Designing a nanobody against a fungal N-terminal domain-containing protein

The target, a fungal N-terminal domain-containing protein from Sordariales, possibly a single domain of it: METLEGLGLAANILQFCQAVGSFISQAHEIYRAGPAALGKVNDLRDISKDLHKMLSEMQRQDAQMKERHPTETSQLTLHNECLALLQDLTCSLDQLGLPENPGKRESIMIAFKTRWNRSKIEDLELRIASFRHQLVLGLLVTLR

The starting nanobody, numbered sequentially rather than by an antibody scheme: EVQLVESGGGLVQAGGSLRLSCVASGIDISYDSMAWYRQPPGNERDWVATILINRPQYADSVKGRFTVSRDNAKNTLYLQMNSLEPEDTATYYCWDHVNFIWGQGTLVTVSS

Co-folded model of the target and the binder:
């Protein structure tokens, strides 16, 4: 993979980690807020918009890399894992009905807590830490 | 002018098929996460399917019967609906997650 293409991939993975980190932070705030969490529906909608924009950009980058390097599966492994997680996360948020259910805040929060319990949020934190670690290791190897 | 325009709805007998189209104008949807939603009469809008480029996901109620796809050359999103059931009767809407734009909807009626 070209050095410039590798830097673009690293930037996308970093942006992915930051976007999912924002989701994790909001999930913790929802759990801490308890009954007051009903005000967080707009924050979930904003995060869903950001995650969909990130997903769109990473798919565009993936298409460009496959056009140039159609058989380089090892260069795509971390990128593909990020894409899969992001698609699953955005699908889960889509099912909440955020765009058209302003009067359904309570049911949206119940559905969110059902789909994203504390164990799933903790698992997501571990996965993001792993992606950051792999990114750092890849940069250290490149700088040698 | 930015808009999404759905078409292809109509009356169909149970077990039949329809193909819905959503044509985008004023925006390029090639890399956008696009979705289909439906609103049954007297009910709220329900998620049906989401597609990002080549990876679709579906609501359990439509898996195996519906297929979402896109043709980027035509800036168009499709929903192929097979083995239609009366419960599929709804107005179907196209949604762009990036631009936050709905289409006007196209009505599908499935008769017994």
């Amino acid at each position: 993979m070209e050095t410039l293409e590798g830097l673009g991939l690293a930037a996308n993975i970093l942006q992915f980690c930051q976007a999912v980190g924002s989701f994790i932070s909001q999930a913790h705030e929802i759990y801490r807020a308890g009954p007051a969490a009903l005000g967080k529906v707009n924050d979930l909608r904003d995060i869903s918009k950001d995650l969909h924009k990130m997903l769109s950009e990473m798919q565009r980058q993936d298409a460009q890399m496959k056009e140039r390097h159609p058989t380089e599966t090892s260069q795509l492994t971390l990128h593909n894992e990020c894409l899969a997680l992001l698609q699953d996360l955005t699908c889960s948020l889509d099912q909440l009905g955020l765009p058209e259910n302003p009067g359904k805040r309570e049911s949206i929060m119940i559905a969110f807590k059902t789909r994203w319990n504390r164990s799933k949020i903790e698992d997501l934190e571990l996965r993001i830490a792993s992606f950051r670690h792999q990114l750092v290791l890849g940069l250290l190897v490149t700088l040698r | 002018e930015v808009q999404l325009v759905e078409s292809g709805g109509g009356l169909v007998q149970a077990g039949g098929s329809l193909r819905l189209s959503c044509v985008a104008s004023g925006i390029d949807i090639s890399y956008d996460s696009m979705a289909w939603y439906r609103q049954p009469p007297g009910n709220e809008r329900d998620w049906v399917a989401t597609i990002l480029i080549n990876r679709p996901q579906y609501a359990d109620s439509v898996k195996g019967r519906f297929t979402v796809s896109r043709d980027n050359a035509k800036n168009t999103l499709y929903l192929q609906m097979n083995s239609l059931e009366p419960e599929d009767t709804a107005t179907y809407y196209c949604w762009d997650h990036v631009n936050f734009i709905w289409g006007q909807g196209t009505l599908v009626t499935v008769s017994s």

Every structure here, and every gain, loss or tie in binding, is a computational estimate rather than a measurement.

Does Y31L/F100L strengthen the binder's hold on the target? Prediction: no, binding gets weaker. In the starting design, binder Y31 in CDR1 lies against target R60 and A63 and makes a backbone hydrogen bond to S56, while binder F100 in CDR3 rests on target K49. The variant cannot be placed reliably. Leucine may cover these long target side chains less well than a ring does, but either mutation could be responsible. The starting design remains the incumbent.

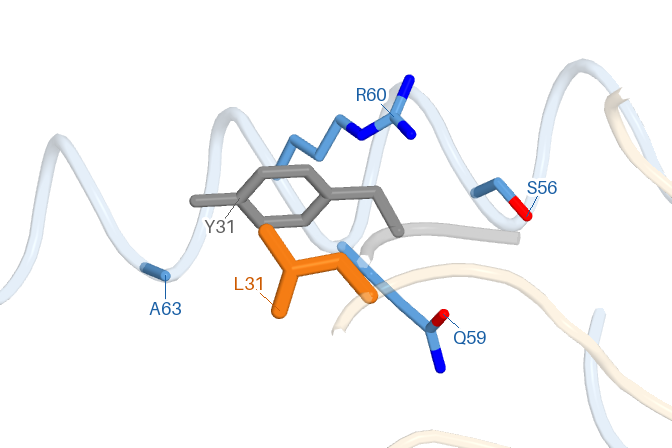
Y31L near target S56, Q59, R60 and A63, with the old side chain gray, the new one orange and target residues blue. Throughout, dashed lines are the polar contacts of just the one model drawn; the text follows the consensus of the predictions, so the two can differ.

Should we expect I53A/V98H to boost binding? Prediction: no, expect a decline. Binder I53 in CDR2 touches target Q59, and binder V98 in CDR3 touches target K53. Alanine shortens one hydrophobic side chain, and histidine makes the other larger and more polar. No dependable pose emerges to show which matters, and both mutations are dropped.

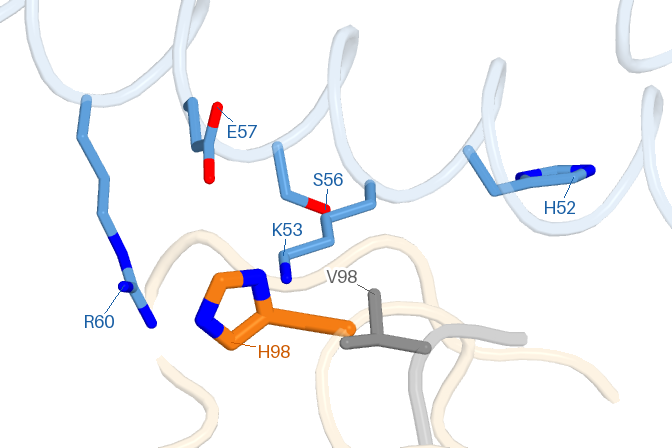
V98H near target H52, K53 and S56.

If L52W were adopted, would it be worth keeping? Prediction: not especially; binding barely changes. Binder L52 in CDR2 sits against target L55 and Q59. Tryptophan keeps L55, gives up Q59, reaches H52, T90 and C91, and hydrogen-bonds to T90, while binder Y31 picks up target Q59. There seems to be room for a large ring, but the wider contact brings no clear predicted benefit, so leucine stays.

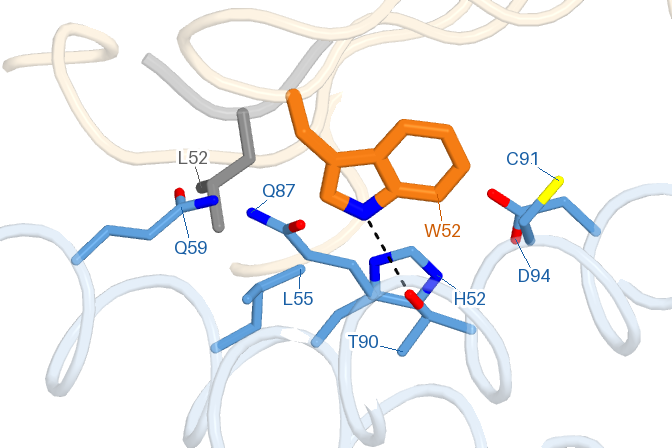
L52W among target H52, L55, Q59, T90 and C91.

Does S33K tighten the binder's grip? Prediction: yes, it strengthens binding greatly. Binder S33 in CDR1 touches and hydrogen-bonds to target H52. Lysine still lies along H52, and its charged tip forms a salt bridge with target D94. The pose shifts, bringing binder Y31 against target S56 and Q59, and binder Y37 against target E100. Binder T50 loses its hydrogen bond to target D94, and binder W47 and Q57 leave target Q95 and C91, respectively. The charge pairing probably outweighs those losses. This variant becomes the incumbent.

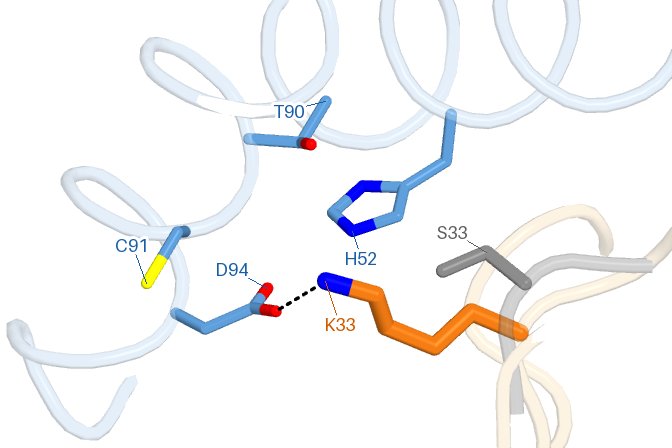
S33K near target H52, T90, C91 and D94.

Is H97T likely to boost binding? Prediction: no, expect a steep decline. Binder H97 in CDR3 rests against target H52, and with threonine in its place the model finds no convincing complex. A short, branched side chain probably cannot supply the broad surface that a ring offers the target's histidine. The incumbent keeps H97.

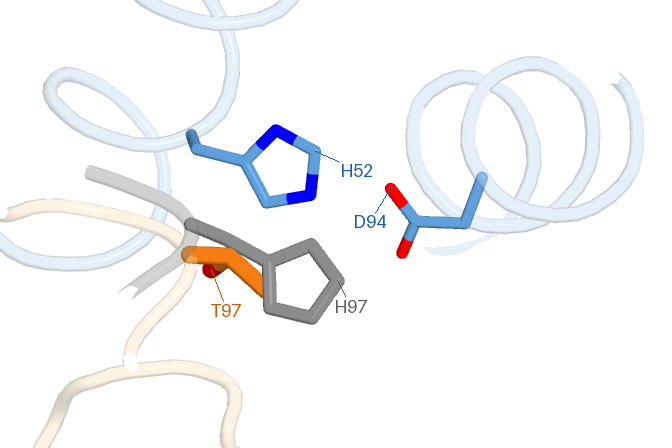
H97T near target H52 and D94.

Would D32N/F100Y be worth keeping? Prediction: no, binding declines sharply with it. Binder D32 in CDR1 hydrogen-bonds to target S56, and binder F100 lies across target R45, S48 and K49. The mutations look modest, removing a charge and adding a hydroxyl, yet the variant's position on the target becomes uncertain. This pair alone cannot tell us which is responsible, and it is set aside.

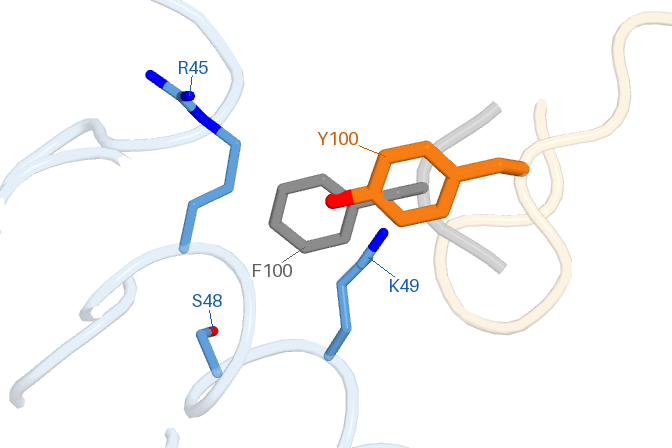
F100Y near target R45, S48 and K49.

Does D32S/R55Y strengthen the binder's hold? Prediction: no, binding gets much weaker. Serine replaces the binder aspartate that bonds to target S56, and tyrosine replaces binder R55 in CDR2, which only grazes target Q87. No trustworthy pose results, and the incumbent stands. Both variants lacking D32 have fared badly, hinting that its carboxylate is a particularly good partner for the serine hydroxyl, although each carries another mutation.

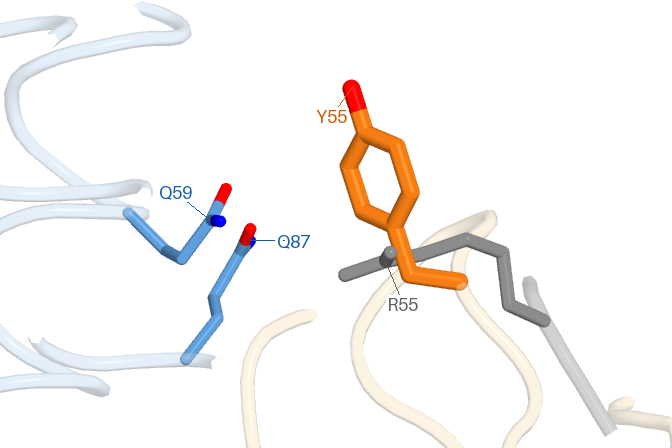
R55Y near target Q59 and Q87.

Should we expect a boost from Y31F/I53D? Prediction: no, expect a large drop. Binder Y31 now covers target S56, Q59 and R60, and binder I53 meets target Q59. Phenylalanine keeps the ring and loses only the hydroxyl, whereas aspartate puts a charge where a hydrocarbon was. The latter is the more drastic chemistry, but with no reliable placement the cause stays open. Neither mutation is kept.

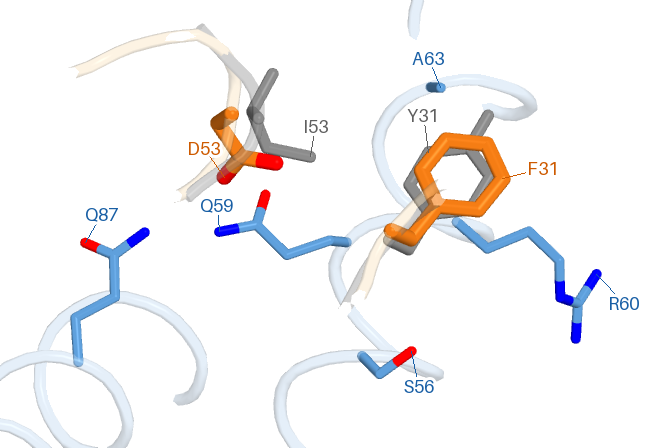
Y31F/I53D laid onto the incumbent's pose, near target S56, Q59, R60, A63 and Q87.

If P56A/F100Y were adopted, would it earn its place? Prediction: yes, binding improves with it. Binder position 56 in CDR2 makes no lasting target contact as proline or alanine. Binder Y100 keeps the phenylalanine's contacts with target R45 and K49 but loses S48. The contacts do not explain the gain; alanine might relax the loop, or tyrosine might suit its basic neighbours. Since F100Y is tolerated here, D32N looks the likelier cause of that earlier pair's decline. Both mutations join the incumbent.

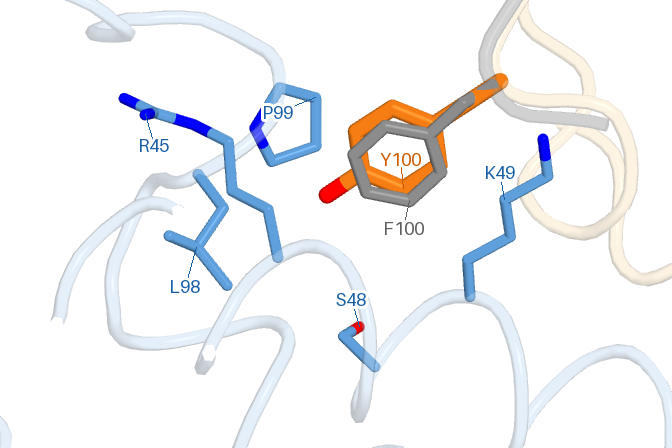
F100Y near target R45, S48, K49, L98 and P99.

Does Y31S/N99G help the binder hold on? Prediction: no, binding gets far weaker. Binder Y31 spreads over target S56, Q59, R60 and A63, while binder N99 in CDR3 just brushes target K49. The variant has no well-defined pose and is discarded. Serine could in principle keep the backbone hydrogen bond to target S56, but it cannot cover the same stretch of helix. Glycine may also loosen CDR3.

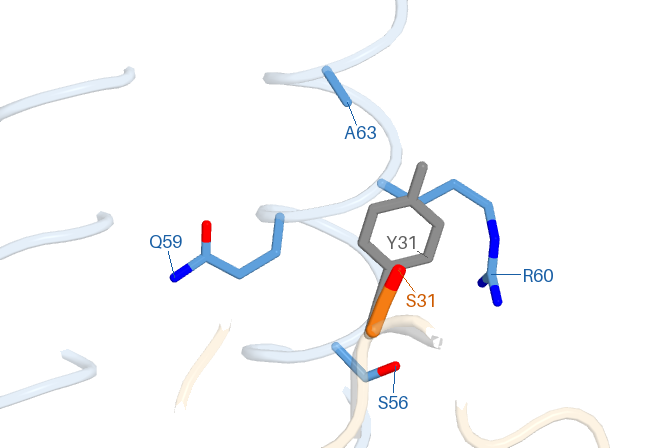
Y31S laid onto the incumbent's pose, near target S56, Q59, R60 and A63.

Can we expect I53N/N99Y to boost binding? Prediction: no, expect a severe decline. The binder's hydrophobic contact with target Q59 passes to a polar asparagine, and its glancing contact with target K49 to a bulky tyrosine. The model cannot settle on a complex, so the incumbent is unchanged. Alanine, aspartate and asparagine at binder position 53 have all appeared in poorer variants, suggesting a preference for branched hydrocarbon, though none was tested alone.

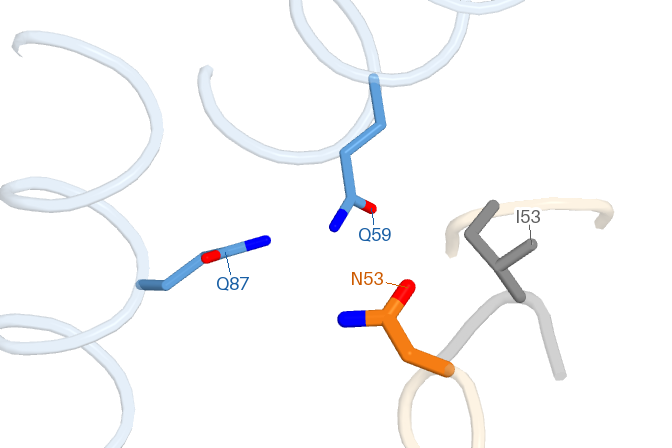
I53N near target Q59 and Q87.

Would V98F/Y100F be worth adopting? Prediction: no, binding falls steeply with it. Binder V98 nestles against target H52 and K53, and binder Y100 against target R45 and K49. The variant cannot be positioned with confidence. Earlier incumbents held a pose with F100, so suspicion falls mainly on V98F. As with histidine, a ring at binder position 98 may be too bulky. Both mutations are dropped.

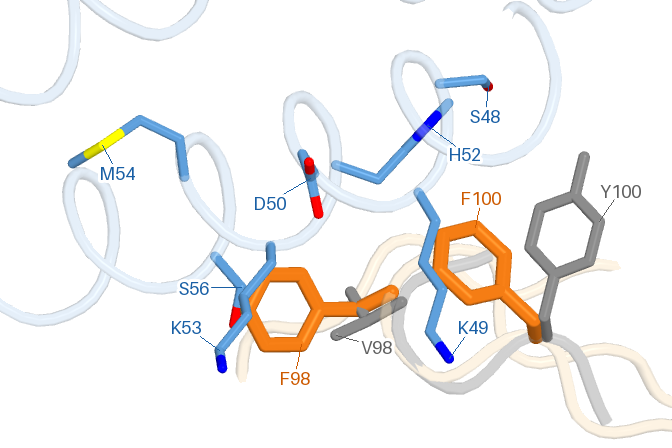
V98F/Y100F laid onto the incumbent's pose, near target S48, K49, H52 and K53.

Does K33T strengthen the interaction? Prediction: no, binding gets weaker. Threonine touches and hydrogen-bonds to target H52, much as the original serine did, but the salt bridge to target D94 disappears. Binder Y37 and W102 also leave target E100 and P99, respectively. In exchange, binder D28 forms a salt bridge with target R60, binder R45 meets target E100, and binder W47 regains target Q95. These apparently fail to make up the loss, and lysine stays.

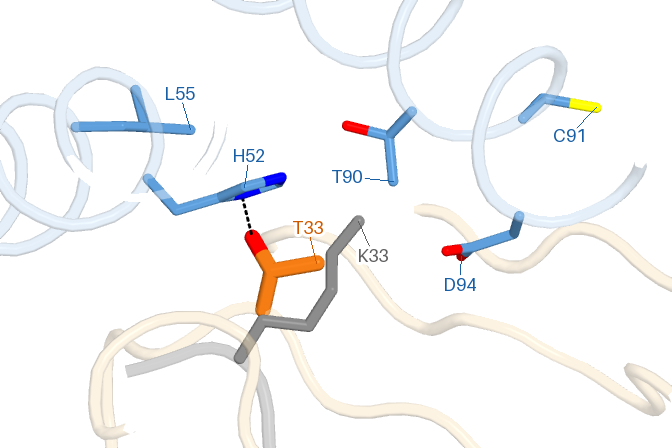
K33T near target H52, T90 and D94.

Should we expect I53V/H97F to boost binding? Prediction: yes, a boost is likely. Binder V53 keeps the isoleucine's contact with target Q59, which binder L52 now touches too. Binder F97 rests on target H52, as histidine did, and also reaches D94. Valine preserves a branched hydrocarbon and phenylalanine preserves a ring, consistent with what the earlier variants suggested. The credit cannot be divided, and both mutations enter the incumbent.

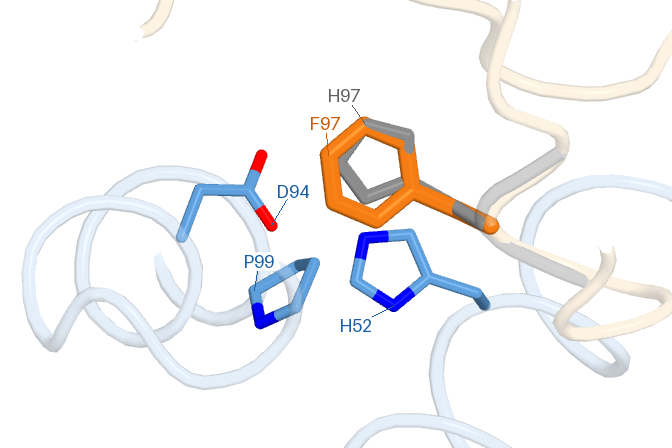
H97F near target H52, D94 and P99.

If K33F were adopted, would it be worth keeping? Prediction: no, binding declines drastically with it. In the incumbent, binder K33 lies along target H52, hydrogen-bonds to T90 and forms the salt bridge with D94. Phenylalanine can make neither polar interaction, and no credible pose remains. The site seems to need the lysine's charged tip, with bulk being no substitute. K33 is retained.

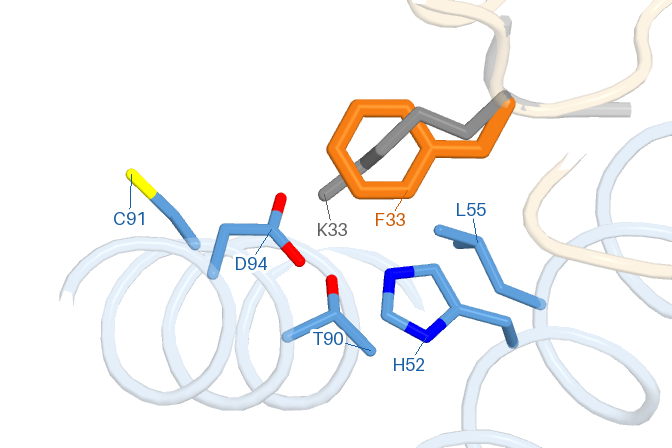
K33F laid onto the incumbent's pose, near target H52, T90 and D94.

Does Y31F/K33S strengthen the binder's hold? Prediction: no, binding gets much weaker. Binder F31 keeps the tyrosine's contacts and adds a backbone hydrogen bond to target Q59. Binder S33 touches and hydrogen-bonds to target H52 but loses T90 and D94. Binder R55 gains a salt bridge with target D88, and binder Q57 gains target C91 and a hydrogen bond to Q95. Meanwhile binder Y37, L52 and Y100 part from target E100, Q59 and R45, respectively. Given the other results at position 33, losing lysine is the likelier cause, and the incumbent stands.

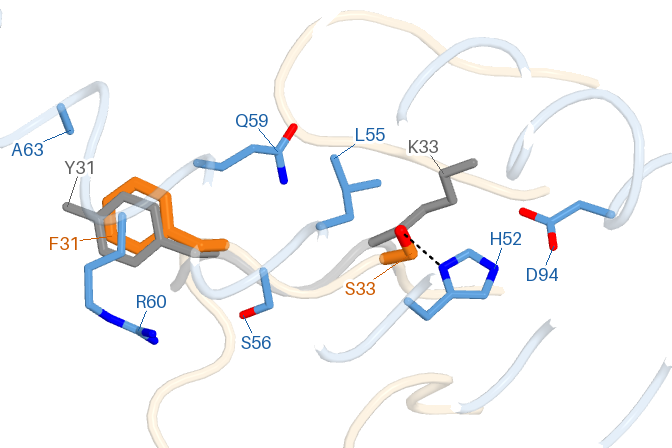
Y31F/K33S near target H52, S56, Q59, R60, A63 and D94.

The best design overall carries S33K/I53V/P56A/H97F/F100Y. It has a confidently modelled interface and is predicted to bind far better than the starting nanobody.

Its sequence is: EVQLVESGGGLVQAGGSLRLSCVASGIDISYDKMAWYRQPPGNERDWVATILVNRAQYADSVKGRFTVSRDNAKNTLYLQMNSLEPEDTATYYCWDFVNYIWGQGTLVTVSS

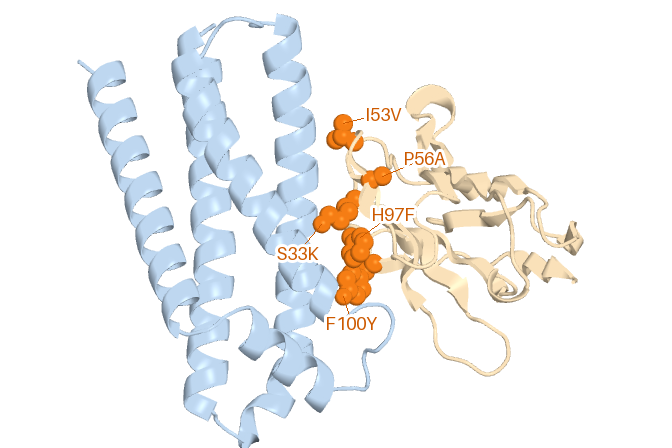
The whole final complex, with the target pale blue, the binder pale orange and side chains that differ from the start as orange spheres.

The predictions favor a binder built around target H52 and D94. The clearest preference is for lysine at binder position 33, long enough to lie along the histidine and charged to pair with the aspartate. Beside it they favor a ring at position 97, with phenylalanine in the best design.

With less certainty, because these mutations came in pairs, they favor an aromatic residue at binder 31 over target S56, Q59, R60 and A63, and aspartate at binder 32 for target S56. Branched hydrocarbons appear to suit binder 53, against target Q59, and binder 98, against target H52 and K53, while a ring at binder 100 covers target R45 and K49. At the edge of the interface, binder W95 and W102 meet target P99, binder Y37 meets target E100, and binder E44 pairs with target K104, though none of these binder residues was varied.

The predictions argue most directly against a neutral residue at binder 33 or a small one such as threonine at 97. More tentatively, they discourage losing the ring at 31 or the charge at 32, putting tiny or polar residues at 53, enlarging 98 and replacing N99. Extra contact alone is no sure guide, since tryptophan at binder 52 touches more of the target for no clear predicted gain.